Designing a minibinder for the AP complex subunit sigma

A helical phenylalanine stands out at this site on the amniote AP complex subunit sigma, and the starting design, an 85-residue helical minibinder, gathers several side chains around it. All structures and binding effects described here are computed, not measured.

Target sequence: MIHFILLFSRQGKLRLQKWYITLPDKERKKITREIVQIILSRGHRTSSFVDWKELKLVYKRYASLYFCCAIENQDNELLTLEIVHRYVELLDKYFGNVCELDIIFNFEKAYFILDEFIIGGEIQETSKKIAVKAIEDSDMLQEEL

Starting binder sequence: DERERMKQILERFLRRKDKKIAKKAVRQLIRREGLPASNVRYFMEQMKDKDGDEFFEDLADLLLDYFERKGLPAEILEALFEEAQ

Structure prediction before any mutation:
């Protein structure tokens, strides 16, 4: 199960958040500050995966934006990373060179697009099938390298 | 170079920390780019809890990022603020 999703700038400004677990606003803000700091302190060539408390953080940078998804240890981190990629790709296609102001000005649209991939902390079945196929196709192409 | 020109424009027009000028400039950007005018009110509501320095620093970063990502020239940024005064 996905616990939460954060979208934030290189300067650490939160632009979008989705919480699939119930937490007080004080705890959400505390977690957000901690995670943003952890991710922004990492080098550019580090892995997209970070252990944090009982969770795994799956994140990726896209231009000026960071996308972070917190999942449970039994969840598939590669599937999660592919879903992160597809969400940002759709934002970029919809807005054209997506940037922070696009998200701020179109807050409801950005949430609506997110819900096409994730509802109730669960990756939608059609998105999961597409992501699994993309992972499998990548593995089959390794002999071309 | 173009980024530095935009930074100088933003510093020149935002140093007075006049929220009315900033709101007008954002409204003109929204009109120029064909975005809904209601987004000015939404934007200002999202920013109202920030202190004055934080508000203008955030606005400068957002405008700089927007112009760079959309390929807009620094002259357009300058015109938005000149018209807003």
């Amino acid at each position: 199960m996905i616990h939460f999703i954060l979208l934030f700038s290189r300067q650490g400004k939160l632009r979008l958040q989705k919480w699939y677990i119930t937490l007080p606003d004080k705890e959400r803000k505390k977690i957000t500050r901690e995670i943003v700091q952890i991710i922004l302190s990492r080098g550019h060539r580090t892995s997209s995966f970070v252990d944090w408390k009982e969770l795994k953080l799956v994140y990726k940078r896209y231009a000026s934006l960071y996308f972070c998804c917190a999942i449970e240890n039994q969840d598939n981190e590669l599937l999660t990373l592919e879903i992160v990629h597809r969400y940002v790709e759709l934002l970029d296609k919809y807005f054209g060179n997506v940037c922070e102001l696009d998200i701020i000005f179109n807050f409801e649209k950005a949430y609506f697009i997110l819900d096409e991939f994730i509802i109730g902390g669960e990756i939608q079945e059609t998105s999961k099938k597409i992501a699994v196929k993309a992972i499998e196709d990548s593995d089959m192409l390794q002999e071309e390298l | 170079d173009e980024r530095e020109r935009m930074k100088q424009i933003l510093e020149r027009f935002l140093r007075r920390k006049d929220k009315k000028i900033a709101k007008k400039a954002v409204r003109q950007l929204i009109r120029r780019e064909g975005l809904p005018a209601s987004n000015v009110r939404y934007f200002m509501e999202q920013m109202k809890d920030k202190d004055g320095d934080e508000f203008f620093e955030d606005l400068a970063d957002l405008l700089l990022d927007y112009f760079e990502r959309k390929g807009l020239p620094a002259e357009i940024l300058e015109a938005l603020f000149e018209e807003a005064q």

That phenylalanine is target F105, surrounded by binder V26, I30, L35, N39 and F43. It forms a nonpolar patch with target L101, I104 and F107, flanked by charged side chains and loop backbone. Each variant is built from and compared with the working design, the best one so far.

1. What follows from changing L to Q at position 62? Prediction: the change is expected to reduce affinity. Binder L62, in helix 4, rests against target E100, L101 and I104. The variant cannot be placed reliably on the target, but a polar amide probably suits this largely greasy spot less well. Leucine stays.

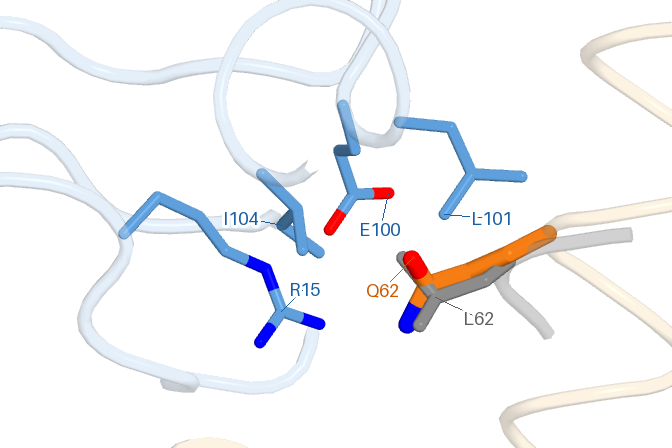
L to Q at position 62, with the old side chain in gray, the new one in orange, and target R15, E100, L101 and I104 in blue. Throughout, dashed lines are the polar contacts of just the one model drawn; the description keeps to bonds found in a majority of the models.

2. How does R to N at position 69 fare? Prediction: a loss of affinity is expected. Binder R69, in helix 4, lies against target N97 and C99, and its backbone hydrogen bonds to N97. The variant's binding geometry is uncertain, though asparagine may be too short to cover this loop. Arginine is kept.

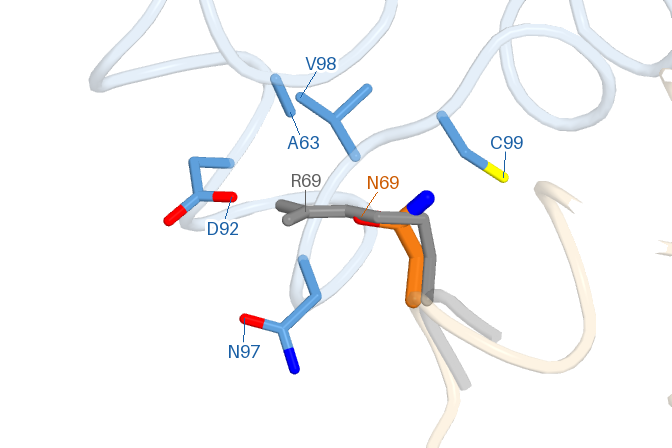
R to N at position 69, beside target D92, N97 and C99.

3. What about R to K at position 16 with Y to H at position 42? Prediction: the pair is predicted to boost binding. Binder loop position 16 has no lasting target contact either way. In helix 3, Y42 touches target F107, whereas H42 also meets F105 and hydrogen bonds to its backbone, a bond binder N39 gives up. Binder L62 adds contact with target R15. The smaller polar ring may fit better, but neither change is tested alone. Both enter the working design.

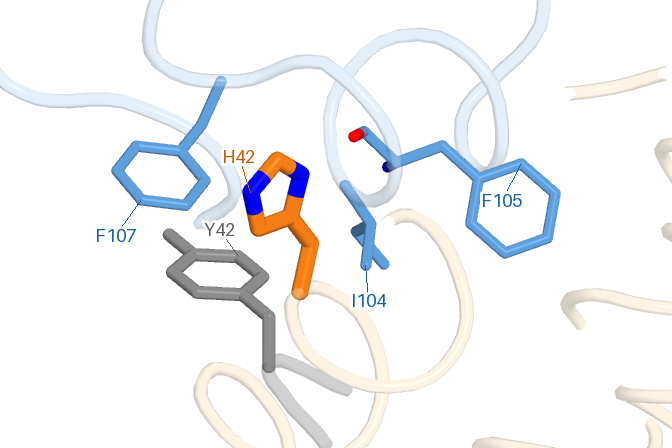
Y to H at position 42, with target I104, F105 and F107.

4. What happens with F to I at position 43 and K to I at position 70? Prediction: a large loss of affinity is expected. Binder F43, in helix 3, covers target L101 and F105. K70, in helix 4, forms a salt bridge with target D102 and hydrogen bonds to the backbone of F95, G96 and N97. Isoleucine offers neither a broad ring nor a charged tip, so either change could be responsible, and no trustworthy placement emerges to distinguish them. Both are dropped.

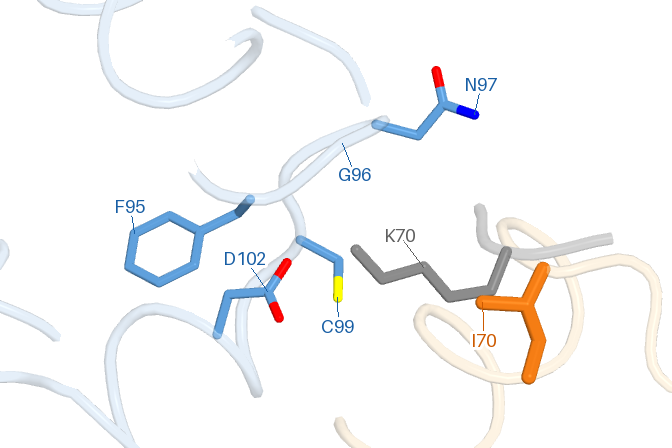
K to I at position 70, overlaid on the earlier design's pose near target F95, G96, N97 and D102.

5. What does R to Y at position 69 do? Prediction: it is expected to reduce affinity sharply. In the current working design, R69 also touches target A63, pairs with D92 and hydrogen bonds to the V98 backbone. Tyrosine's position is unresolved, but a rigid, neutral ring seems a poor substitute for a long, flexible cation. Arginine remains.

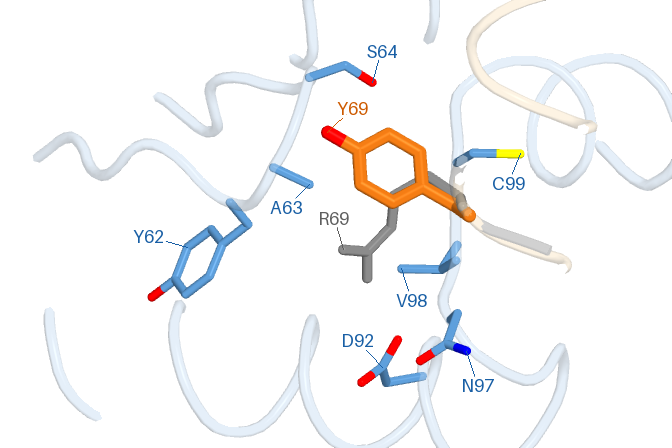
R to Y at position 69, among target A63, D92, N97, V98 and C99.

6. How does H to N at position 42 affect binding? Prediction: the change is expected to enhance affinity. Binder N42 preserves histidine's contacts with target F105 and F107 and adds a hydrogen bond to E108. Binder Q46 gains a bond to the target L14 backbone, while N39, D65 and R69 lose some contact. The compact amide plausibly suits this border between aromatic and acidic residues. N42 is carried forward.

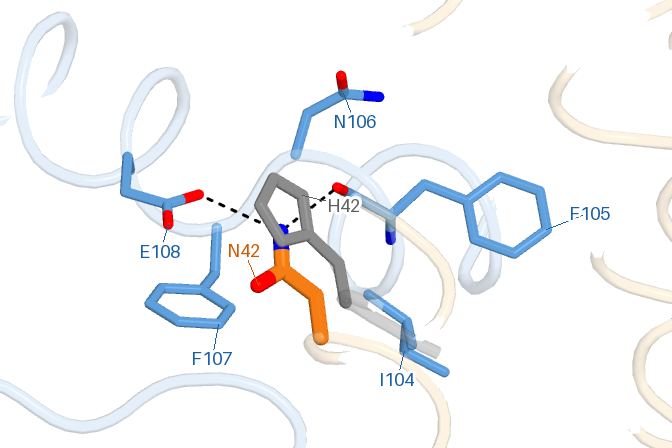
H to N at position 42, with target F105, F107 and E108.

7. What comes of Q to V at position 46 with D to E at position 65? Prediction: affinity is expected to stay about level. In helix 3, V46 retains contact with target I104 and reaches F107, but loses glutamine's contacts with R15 and the L14 backbone. In helix 4, E65 keeps the hydrogen bond to target S64 and adds contact with C99 and E100, though its charge still opposes E100. These trades may cancel. Neither change is adopted.

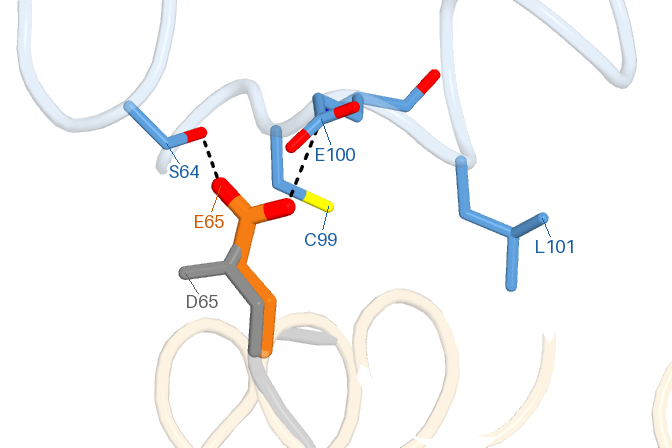
D to E at position 65, near target S64, C99 and E100.

8. And D to Q at position 65? Prediction: the computed effect is neutral. Binder Q65 removes the like-charge pairing with target E100, hydrogen bonds to both E100 and S64, and touches C99. Shifts elsewhere, including binder L29 leaving target F105, may offset this attractive chemistry. Aspartate stays.

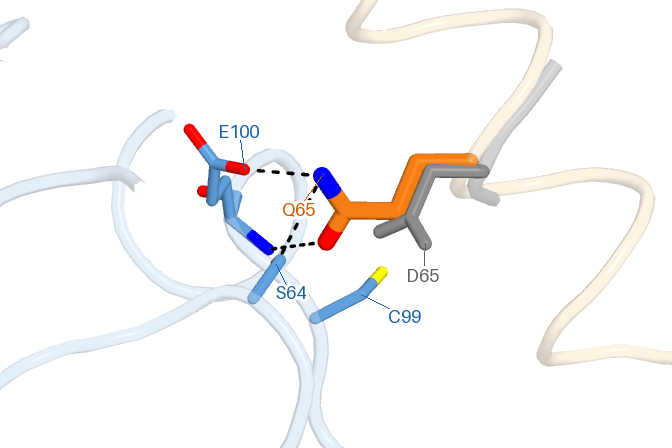
D to Q at position 65, near target S64, C99 and E100.

9. What results from K to Y at position 23? Prediction: a gain in affinity is expected. Neither side chain at this helix 2 position touches the target consistently. Elsewhere, binder R69 regains its salt bridge to target D92, and K70 its bond to the N97 backbone. The effect may be indirect, since local contacts do not explain it. Y23 joins the working design.

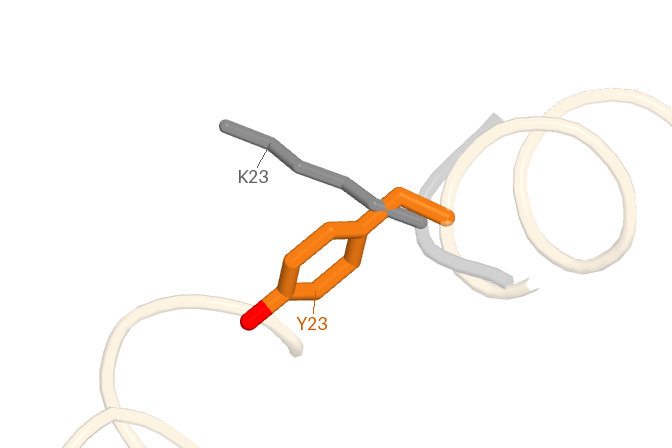
K to Y at position 23, with no target residue near enough to show.

10. How does K to Y at position 70 fare? Prediction: it is predicted to diminish binding. Binder Y70 hydrogen bonds to target D102 and the F95 and N97 backbone, but the D102 salt bridge and G96 bond disappear. Binder R69 also loses its pairing with target D92. Positive charge appears valuable here, and lysine is retained.

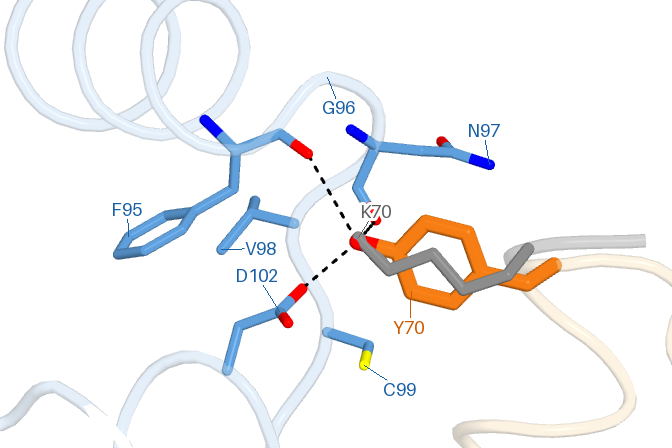
K to Y at position 70, beside target F95, G96, N97 and D102.

11. What about I to T at position 9 with D to E at position 65? Prediction: little difference in affinity is expected. Position 9, in helix 1, makes no regular target contact with either residue. Binder E65 adds contact with target C99 but remains near the negative E100, while binder L62, R69 and K70 shed some contact. The working design is unchanged.

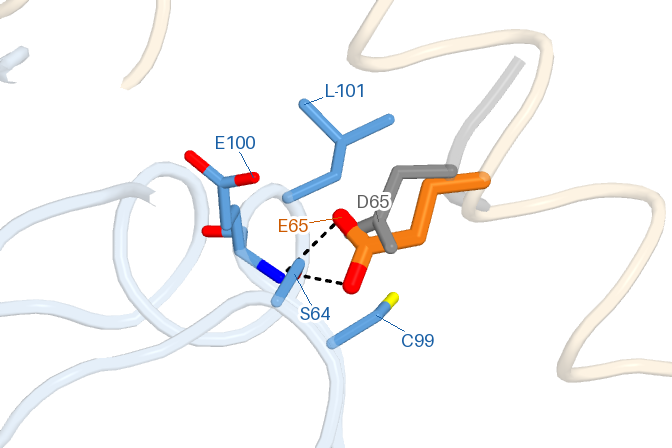
D to E at position 65, with target S64, C99, E100 and L101.

12. What happens with E to R at position 54 and L to Y at position 62? Prediction: the computed effect is strongly negative. Reversing the charge at position 54, in helix 4, removes the salt bridge to target K13. Binder Y62 still lies against target E100, L101 and I104 and hydrogen bonds to R15, but binder D58 loses its salt bridge to R15. Lost charge pairing and added bulk may both contribute. Neither change is kept.

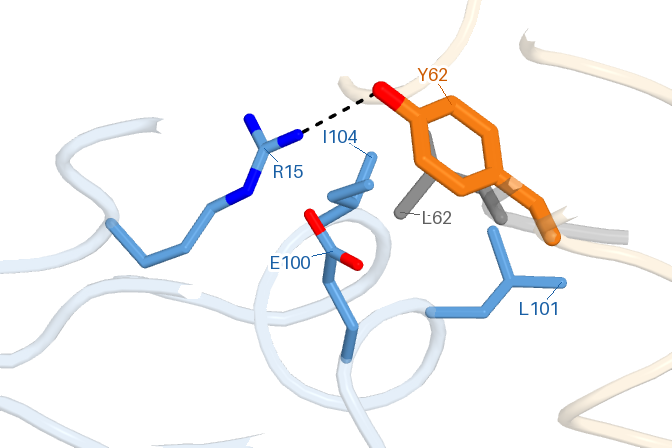
L to Y at position 62, with target R15, E100, L101 and I104.

13. What follows from E to L at position 33 with D to E at position 65? Prediction: the pair is expected to reduce affinity. In helix 2, L33 reaches target F105, where E33 has no stable contact. Binder E65 shifts its packing from target E100 to C99, and R69 loses target A63 and D92. E65 appears in neutral variants too, so suspicion leans toward L33, although this is not isolated. Both are discarded.

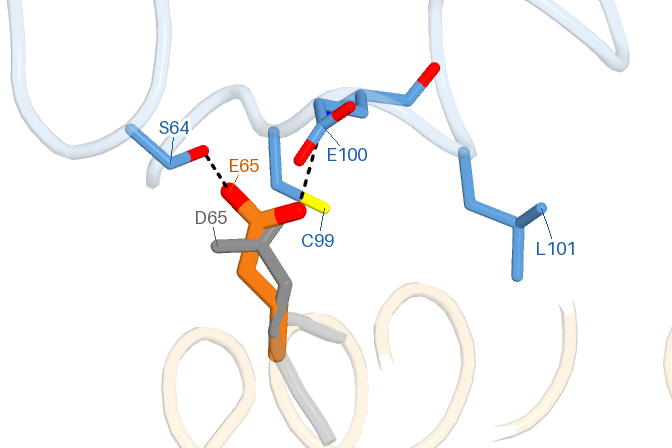
D to E at position 65, beside target S64, C99 and E100.

14. What does M to A at position 6 do? Prediction: modelled binding is essentially unchanged. Neither residue at this helix 1 position engages the target steadily, which probably explains the tolerance. Methionine stays.

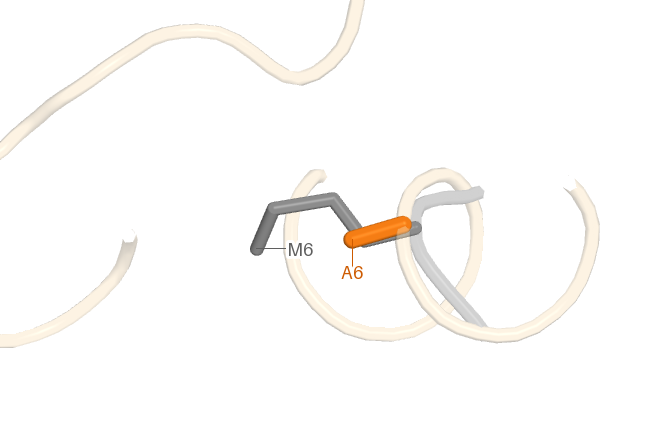
M to A at position 6, with no target residue close enough to draw.

15. How does M to A at position 6 fare with V to A at position 40? Prediction: affinity is expected to hold steady. Position 40, in helix 3, lacks persistent target contact before and after, as does position 6. Neither change is carried forward.

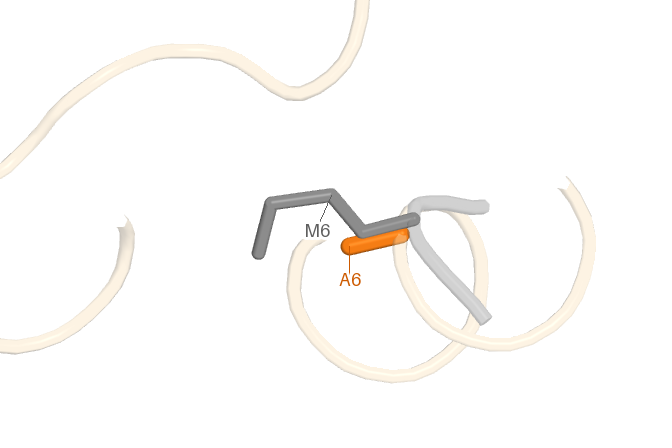
M to A at position 6, with no target residue in range.

16. And V to A at position 40 alone? Prediction: the computed effect is neutral. Valine and alanine both lack regular target contact, so the extra bulk seems unimportant to the interface. Valine remains.

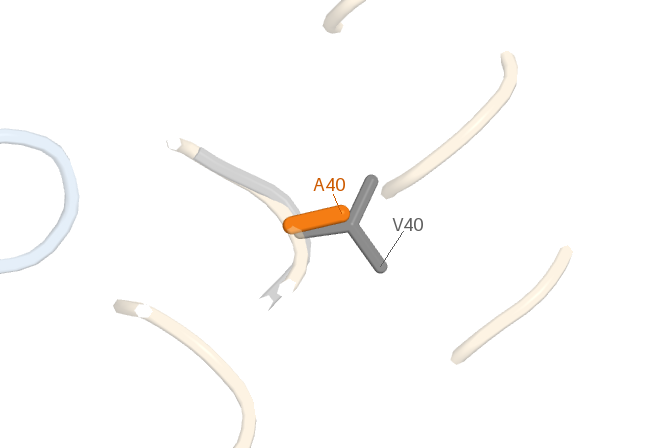
V to A at position 40, with no target residue nearby.

The best design overall is variant 9, with a large predicted gain over the start. It carries R to K at position 16, K to Y at position 23 and Y to N at position 42.

Final binder sequence: DERERMKQILERFLRKKDKKIAYKAVRQLIRREGLPASNVRNFMEQMKDKDGDEFFEDLADLLLDYFERKGLPAEILEALFEEAQ

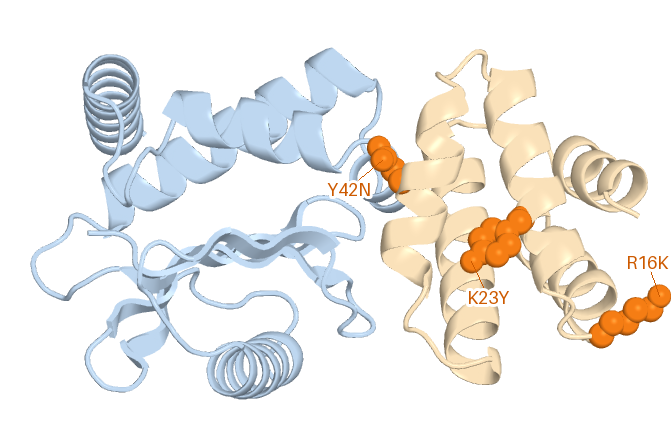
The final complex, with the target pale blue, the binder pale orange and side chains that differ from the start as orange spheres.

The predictions favor a nonpolar center ringed by matched polar contacts. Binder V26, I30, L35, F43, L62 and Y66 cover the patch formed by target L101, I104 and F105, though only position 62 is varied alone, and there leucine beats glutamine. At binder position 42, a small amide reaching target E108 and the F105 backbone does best. Around the edge, long positive side chains are favored at binder positions 69 and 70, facing target D92, D102 and the backbone between them, while acidic E54 and D58 meet target K13 and R15. Binder Y23 helps for unclear reasons, position 65 accepts glutamine, and positions 6 and 40 tolerate alanine. The predictions argue against neutral replacements at 69 or 70, against combining a charge reversal at 54 with a bulky ring at 62, and against assuming that more contact with target F105 means tighter binding.